A Worked Example: Adapting a Nanobody to a Family 4 Glycosyl Hydrolase

The target was a bacterial alpha-galactosidase/6-phospho-beta-glucosidase of glycosyl hydrolase family 4, and the chain used may be only one domain of it. The binder was a nanobody. Structures and mutational effects alike were computed from models of the interface, not measured, so whether any of these designs really binds is unknown. Residues are numbered sequentially along each chain.

Target sequence: MTKFSVVVAGGGSTFTPGIVLMLLVNQDRFPLRALKFYDNDGARQEVIAEACKVILKEKAPDIAFSYTTDPEVAFSDVDFVMAHIRVGKYPMRETG

Starting design: QVQLQESGGGLVQSGGSLRLSCAASRNNLSDYTVGWYRQAPGNQRELVASITTRGRTNYVDSVKGRFTISRDIAENTVYLQMNSLNPEDTAVYYCKGSVTFFDFELYYWGKGTQVTVSS

Backbone model:
């Protein structure tokens, strides 16, 4: 089975730890060989990435993990970019 | 490294036809929504046509009746047949494969193919 290399755009986002956990529970559907974070805010990303590194080492040590602030490094040798979808003008725009 | 490769672009006279191809070497395109996008100089990249995993097609109004998107499962290729071309269709055409996964989109763009329509 082909395993994918994915870069998470905005790795310093508060959404990123949830993305990692979601990917871990869905590997049967979307198997990974590598996961990278990219964010231009290195300090914010480092805090989140180091926490995620611990989780990945424990739960999925075969996935190669890295993070960077350099977009040339980030977008080299990746199969997919993963980005959060903005829920725009759909009927569910307001969650009341 | 290159997952999607476009081909079939070129120079064509107004009223002519071209067929663009989007081929994947590592992934089965039938597992993805595939869209053709175009970008003319000075403009934003815009959707032209798309085909879902179940075969549903969508077109922007400016190309309806002239362009047809289709999928060849055996060749792992998505085509854009472009008929009745006019100079406003001049652009770089990009193929995009995508899948929605919860609140996130996983996607990859091809490198693009130039289409130039002369009057």
């Amino acid at each position: 089975m082909t395993k994918f290399s994915v870069v998470v755009a905005g790795g310093g986002s508060t959404f990123t730890p949830g993305i990692v956990l979601m990917l871990l529970v869905n590997q049967d559907r979307f198997p990974l060989r590598a996961l990278k974070f990219y964010d231009n805010d290195g300090a914010r990303q480092e805090v989140i990435a180091e926490a995620c590194k611990v989780i990945l080492k424990e739960k999925a040590p075969d996935i190669a993990f890295s993070y960077t602030t350099d977009p040339e490094v980030a977008f080299s040798d990746v199969d997919f970019v993963m980005a959060h979808i903005r829920v725009g003008k759909y009927p569910m725009r307001e969650t009341g | 490294q290159v997952q999607l490769q476009e081909s079939g672009g070129g120079l064509v006279q107004s009223g002519g036809s071209l067929r663009l191809s989007c081929a994947a070497s590592r992934n089965n395109l039938s597992d993805y929504t595939v869209g053709w996008y175009r970008q003319a100089p000075g403009n934003q990249r815009e959707l032209v046509a798309s085909i879902t995993t179940r075969g549903r097609t969508n077109y922007v109004d400016s190309v309806k009746g002239r362009f047809t998107i289709s999928r060849d499962i055996a060749e792992n290729t998505v085509y854009l047949q472009m008929n009745s071309l006019n100079p406003e269709d001049t652009a770089v055409y990009y193929c995009k494969g995508s899948v929605t996964f919860f609140d996130f989109e996983l996607y990859y763009w091809g490198k693009g193919t130039q289409v130039t329509v002369s009057s």

The starting nanobody leaned on its third loop, CDR3. The backbones of Asp103, Glu105 and Tyr107 hydrogen-bonded to those of target Ile85, Ala83 and Val81. Between them, Phe104 packed against Ile19, Met22, Met82, Ala83 and His84 of the target, and Leu106 against Phe30, Phe80 and Met82. Phe101 and Phe102 reached the target helix at Met22. In CDR1, Arg26 formed a salt bridge with target Asp79, and Tyr32 lay against Phe80. This design was the first incumbent; each step mutated the incumbent of the moment, and a variant replaced it only if predicted to do better.

1. The first step combined Tyr32→Phe, Phe101→Tyr, Leu106→Ile and Tyr107→Ile. Tyr32 had touched target Phe80, Phe101 had packed on Met22 and Asn26, Leu106 had filled the space by Phe30, Phe80 and Met82, and Tyr107 had covered Val81. The set was predicted to be strongly deleterious, and the incumbent stayed. The variant's pose was too uncertain for new contacts to be read. Losing the aromatic ring at 107 may have contributed.

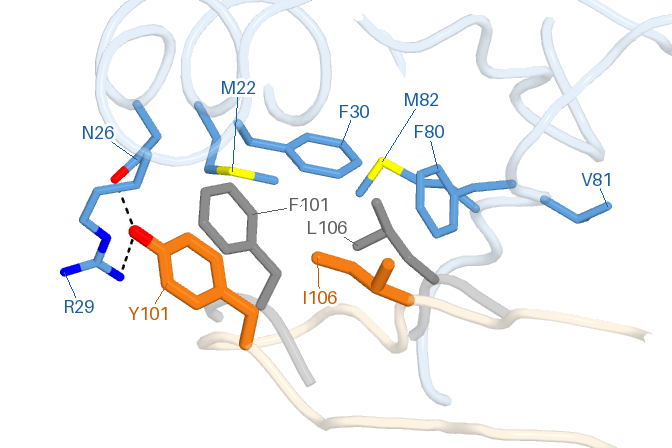
Phe101→Tyr and Leu106→Ile, with the old side chains in gray, the new ones in orange and target residues including Met22, Asn26, Phe30, Phe80 and Met82 in blue. In every panel, a dashed line is a polar contact in that particular model; the discussion ignores those that don't recur across predictions.

2. Next came Arg26→Ser, Asn27→Ser, Tyr32→Phe and Phe104→Glu. Arg26 had held its salt bridge to Asp79, Asn27 had made only marginal contact with Phe80, Tyr32 had packed on that same residue, and Phe104 had sat among Ile19, Met22, Met82, Ala83 and His84. Predicted affinity was lower, so the incumbent was kept. No dependable placement emerged. A likely factor is the negative charge of Glu104 in a largely greasy setting.

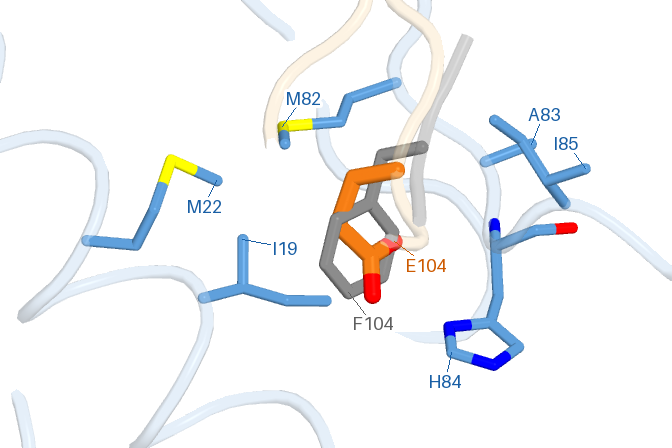
Phe104→Glu beside target residues Ile19, Met22, Met82, Ala83, His84 and Ile85.

3. Tyr32→Pro, Phe101→Gly, Phe102→Met and Leu106→Phe were then tried together. The originals had packed on Phe80 (Tyr32), on Met22 and Asn26 (Phe101), on Met22 (Phe102), and on Phe30, Phe80 and Met82 (Leu106). The variant was expected to be a weaker binder, and the incumbent carried on. Its contacts could not be assigned with confidence. Glycine at 101 has no side chain to offer the helix, which may be part of the cause.

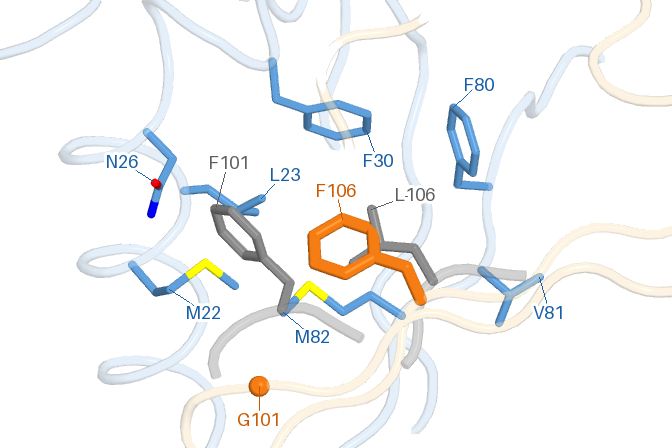
Phe101→Gly and Leu106→Phe near target residues Met22, Leu23, Asn26, Phe30, Phe80 and Met82.

4. This step joined Asn27→Leu, Phe101→Leu and Tyr107→Asp. Asn27 had only grazed Phe80, Phe101 had packed on Met22 and Asn26, and Tyr107 had lain on Val81 while its backbone hydrogen-bonded there. The combination was computed to be highly unfavorable; the incumbent remained. The modelled interface was left unresolved. Aspartate at 107 gave up the aromatic ring for a small charged group, a plausible reason for the drop.

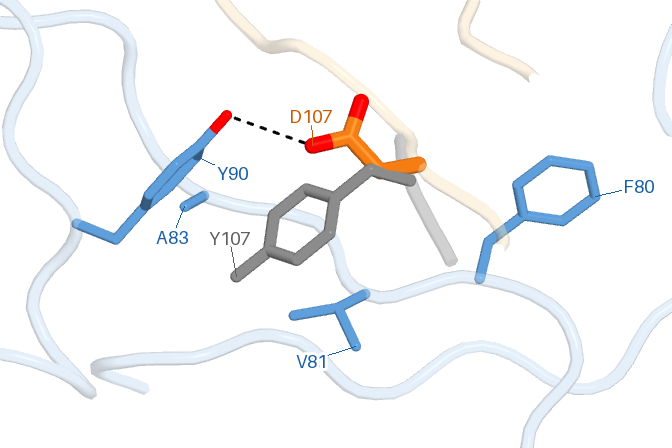
Tyr107→Asp with target residues Phe80, Val81, Ala83 and Tyr90.

5. The mutations were Asn27→Asp, Phe101→Leu and Phe104→Trp. As before, Asn27 had scarcely met Phe80, Phe101 had packed on Met22 and Asn26, and Phe104 had been surrounded by Ile19, Met22, Met82, Ala83 and His84. They were predicted to be damaging as a set, and the incumbent held its place. No trustworthy contacts could be listed. Tryptophan may simply have been too large for the space at 104, though the other two changes could also matter.

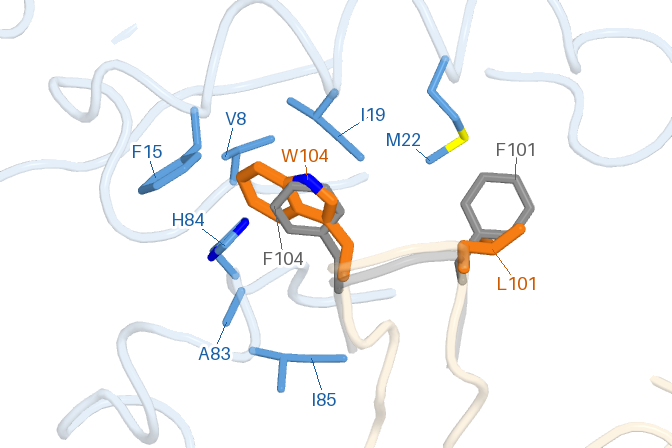
Phe101→Leu and Phe104→Trp among target residues Phe15, Ile19, Met22, Ala83, His84 and Ile85.

6. Tyr32→Leu, Phe104→Leu, Leu106→Tyr and Tyr108→Phe altered four contact positions. Tyr32 had touched Phe80, Phe104 the cluster from Ile19 to His84, Leu106 the group of Phe30, Phe80 and Met82, and Tyr108 had rested on Asp79. Predicted affinity was much lower, and the incumbent was unchanged. Where the new side chains would sit was unclear. Leucine at 104 kept the greasy character but not the flat ring, which may have weakened packing.

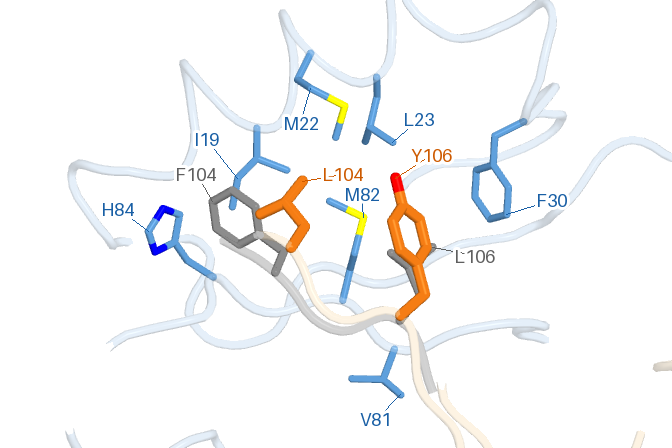
Phe104→Leu and Leu106→Tyr near target residues Ile19, Met22, Leu23, Phe30, Met82 and His84.

7. Here Arg26→Lys, Asn27→Pro, Phe104→Tyr and Glu105→Phe were introduced. Arg26 had paired with Asp79, Asn27 had made slight contact with Phe80, and Phe104 had packed on Ile19, Met22, Met82, Ala83 and His84. Glu105 had packed on Ile85, its backbone hydrogen-bonded to Ala83. The variant was expected to be a far weaker binder, leaving the incumbent in place. With no reliable pose, the contacts do not explain which change was responsible.

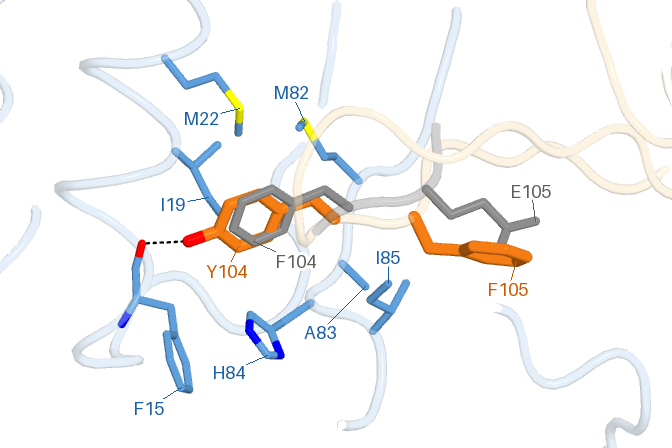
Phe104→Tyr and Glu105→Phe with target residues Phe15, Ile19, Met22, Met82, Ala83, His84 and Ile85.

8. Phe101→Tyr, Phe102→Ile, Asp103→Leu and Phe104→Tyr changed four neighbors in CDR3. Phe101 had met Met22 and Asn26, and Phe102 had met Met22; Asp103 had packed on His84 with a backbone hydrogen bond to Ile85, and Phe104 had filled the adjoining cluster. Together they were predicted to be severely deleterious, so the incumbent stood. The model gave no settled interface. Replacing the charged, polar Asp103 with greasy leucine beside His84 is one possible cause.

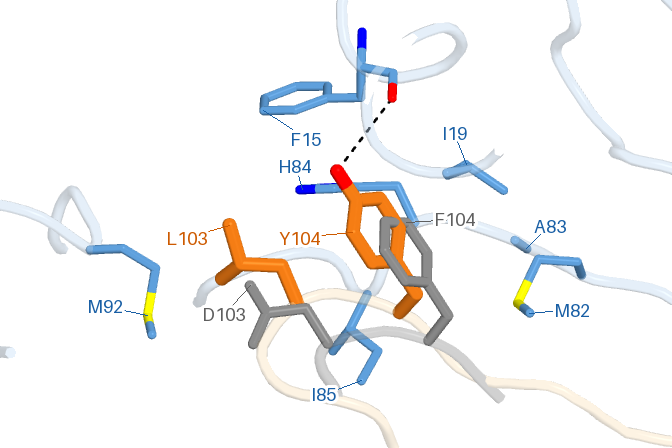
Asp103→Leu and Phe104→Tyr beside target residues Phe15, Ile19, Met82, Ala83, His84 and Ile85.

9. The set was Tyr32→Phe, Asp103→Glu, Phe104→Arg and Tyr108→Leu. Tyr32 had packed on Phe80, Asp103 on His84, Phe104 on Ile19, Met22, Met82, Ala83 and His84, and Tyr108 on Asp79. It was computed to be unfavorable, and the incumbent was retained. The arrangement at the interface could not be pinned down. Arginine's positive charge probably suited the greasy surroundings of position 104 poorly.

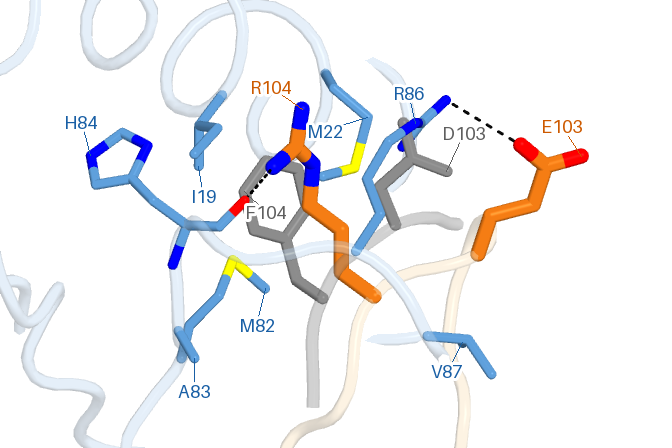
Asp103→Glu and Phe104→Arg near target residues Ile19, Met22, Met82, Ala83, His84 and Arg86.

10. Arg54→Asp, Val99→Ile, Thr100→Leu and Phe104→Tyr were combined next. Arg54 and Val99 had no steady contact with the target, Thr100 had only brushed Ile85, and Phe104 had packed on Ile19, Met22, Met82, Ala83 and His84. The group was predicted to be neutral, and the incumbent was not replaced. Tyr104 kept its neighbors apart from Ala83, Leu100 still only brushed Ile85, and positions 54 and 99 remained without steady contacts. Tyrosine keeps the aromatic ring of phenylalanine, which may be why it was tolerated.

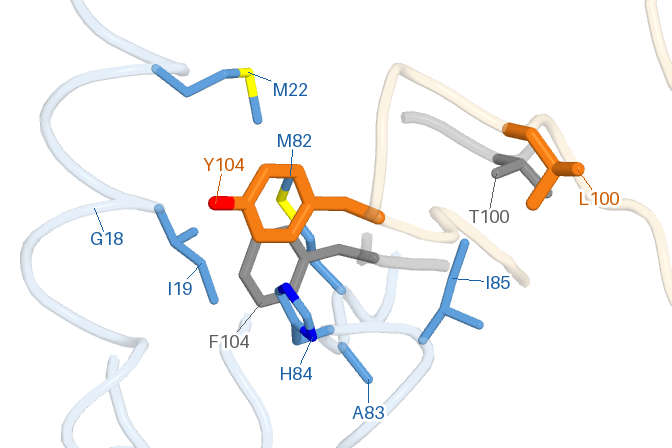
Thr100→Leu and Phe104→Tyr with target residues Gly18, Ile19, Met22, Met82, Ala83, His84 and Ile85.

11. Val99→Trp, Phe104→Tyr and Leu106→Thr followed. Val99 had lacked a steady partner, Phe104 had occupied its usual cluster, and Leu106 had packed on Phe30, Phe80 and Met82. Predicted affinity was far higher, and this variant became the new incumbent. Trp99 now packed on Phe30, while Thr106 kept Phe80 and Met82 but released Phe30. Tyr104 exchanged Met22 for Phe15, and the unmutated Phe101 gained Ile19, Leu23 and Phe30. The broad aromatic surface of Trp99 may have helped, but the three changes were not separated.

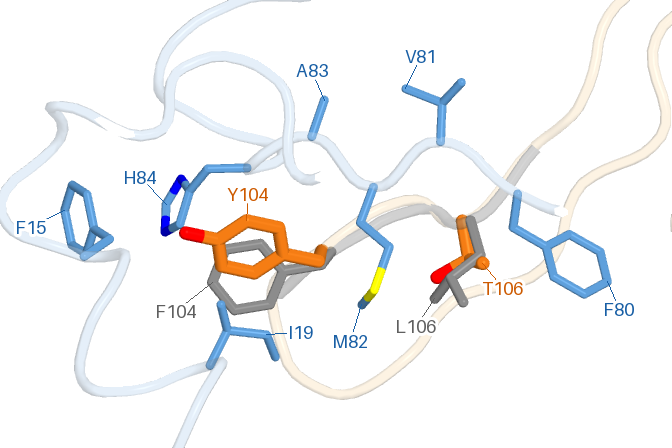
Phe104→Tyr and Leu106→Thr near target residues Phe15, Ile19, Phe80, Val81, Met82, Ala83 and His84.

12. From the new incumbent, the step made Thr57→Ile, Trp99→Thr, Thr100→Gly and Asp103→Glu. Thr57 had no steady contact, Trp99 had packed on Phe30, Thr100 had made marginal contact with Ile85, and Asp103 had its backbone hydrogen bond to Ile85. The variant was predicted to be greatly damaged, and the incumbent was kept. Its pose was not reliable. Losing the large aromatic surface at 99 is a reasonable suspect.

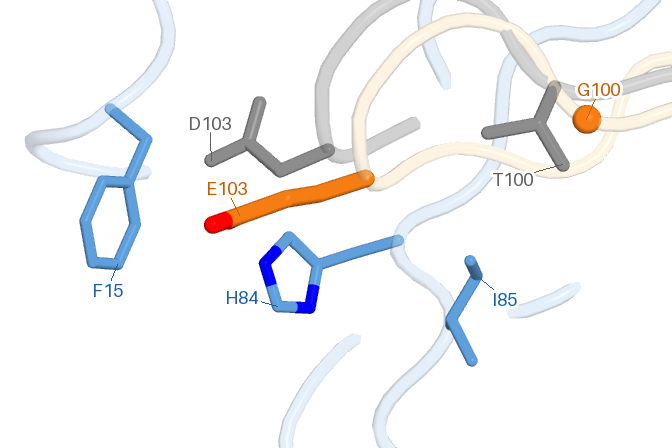
Thr100→Gly and Asp103→Glu with target residues Phe15, His84 and Ile85.

13. Tyr32→Leu, Thr100→Leu, Phe101→Leu and Tyr104→Lys were applied together. Tyr32 had touched Phe80 and Thr100 had skimmed Ile85. Phe101 had packed among Ile19, Met22, Leu23, Asn26, Phe30 and Met82, and Tyr104 on Phe15, Ile19, Met82, Ala83 and His84. A much weaker binder was expected, and the incumbent went forward unchanged. The contacts of the variant stayed undefined. Lysine brought a charge into the mostly greasy site at 104, which may have hurt.

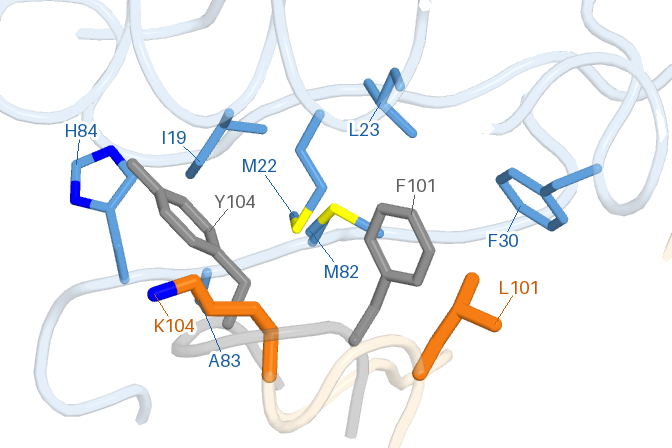
Phe101→Leu and Tyr104→Lys among target residues Ile19, Met22, Leu23, Phe30, Met82 and His84.

14. The mutations were Phe101→Tyr, Asp103→Val and Thr106→Asp. Phe101 had sat in its greasy cluster around Met22 and Phe30, Asp103 had hydrogen-bonded through its backbone to Ile85, and Thr106 had packed on Phe80 and Met82. The trio was computed to be very unfavorable; the incumbent survived. No firm pose was found. A negative charge at 106, facing Phe80 and Met82, may be one reason.

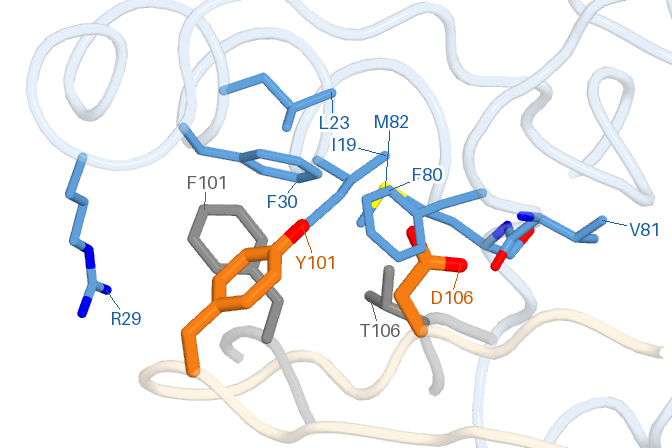
Phe101→Tyr and Thr106→Asp, laid onto the earlier design's pose, with target residues Ile19, Leu23, Phe30, Phe80 and Met82.

15. Phe101→Arg, Tyr104→Leu and Tyr107→Gly came next. Phe101 had packed on the helix and on Phe30 and Met82, Tyr104 on Phe15, Ile19, Met82, Ala83 and His84, and Tyr107 on Val81, with a backbone hydrogen bond to it. The prediction was strongly deleterious, so the incumbent was retained. The interface could not be modelled with confidence. Arginine placed a charge where Phe101 had met mainly greasy residues, a likely contributor.

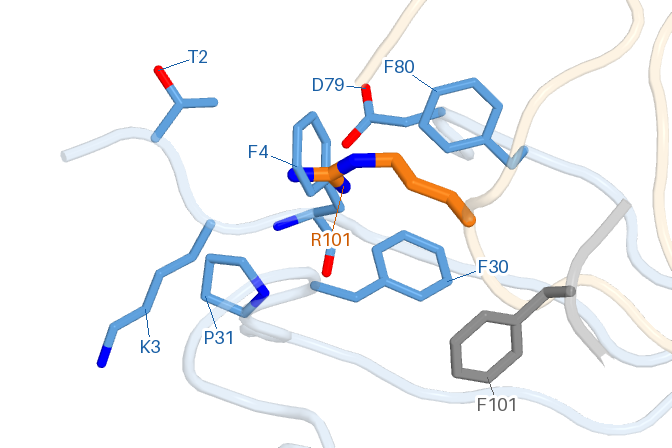
Phe101→Arg, laid onto the earlier design's pose, near target residues Thr2, Phe4, Phe30, Pro31, Asp79 and Phe80.

16. The step comprised Arg26→Gly, Tyr32→Leu, Thr57→Ile and Thr100→Phe. In this incumbent Arg26 lay close to target Arg33, a residue of like charge; Tyr32 packed on Phe80, Thr57 had no steady contact, and Thr100 barely met Ile85. The variant was predicted to be strongly advantageous and became the incumbent. Phe100 now packed on Ile85, as did Asp103; Val2 gained Phe4 and Phe102 gained Ile19. Gly26, Leu32 and Ile57 had no steady contacts, and Trp99 left Phe30. Relief of the repulsion at 26 may have helped, though no single mutation can be credited.

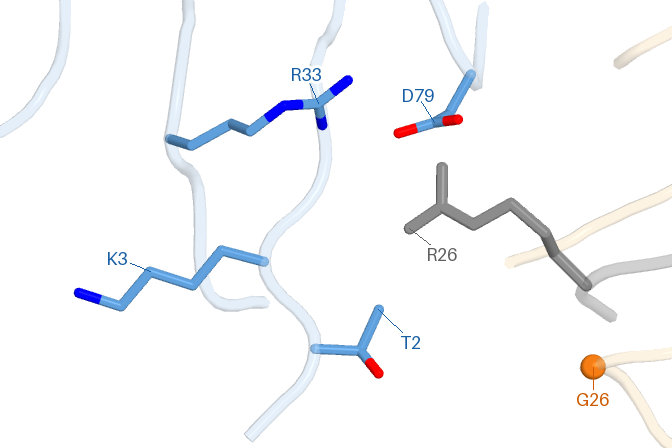
Arg26→Gly with target residues Thr2, Lys3, Arg33 and Asp79.

The last incumbent was the best design overall, with a far higher predicted affinity than the starting nanobody. It carried Arg26→Gly, Tyr32→Leu, Thr57→Ile, Val99→Trp, Thr100→Phe, Phe104→Tyr and Leu106→Thr.

Final design: QVQLQESGGGLVQSGGSLRLSCAASGNNLSDLTVGWYRQAPGNQRELVASITTRGRINYVDSVKGRFTISRDIAENTVYLQMNSLNPEDTAVYYCKGSWFFFDYETYYWGKGTQVTVSS

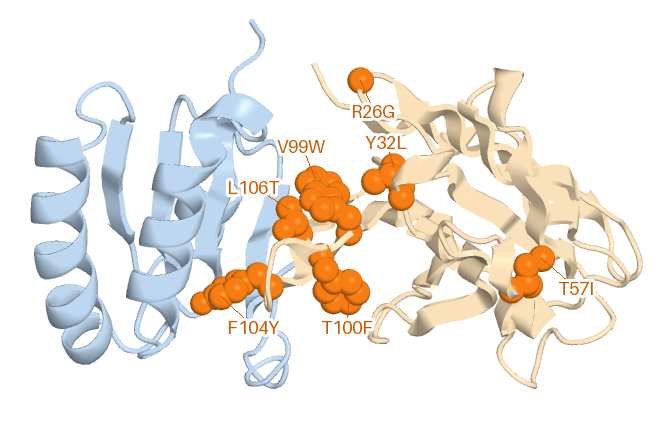
The whole final complex, with the target in pale blue, the binder in pale orange and the side chains that differ from the start as orange spheres.

The predictions favored a binder that presents CDR3 to this target as a largely aromatic surface held by backbone hydrogen bonds. Position 104 wanted a phenylalanine or tyrosine against Ile19, Met82 and His84; every set that put leucine, tryptophan or a charged residue there lost. Phenylalanine at 101 served the helix and Phe30, and no set that replaced it succeeded. Tyrosine at 107, aspartate at 103 and phenylalanine at 102 were likewise best left alone, although they were never tested singly. Tryptophan at 99 and phenylalanine at 100 each arrived in a successful set and added aromatic contacts. Position 106 accepted threonine in a winning combination, whereas aspartate appeared only in a losing one.

CDR1 was less clear. Leucine at 32 occurred in both losing and winning sets, and glycine at 26 won only in company, after the original salt bridge had gone. The safest reading is to avoid charge facing the greasy patch, to avoid shrinking the aromatic residues at 101, 104 and 107, and to test the remaining mutations one at a time before trusting any of them.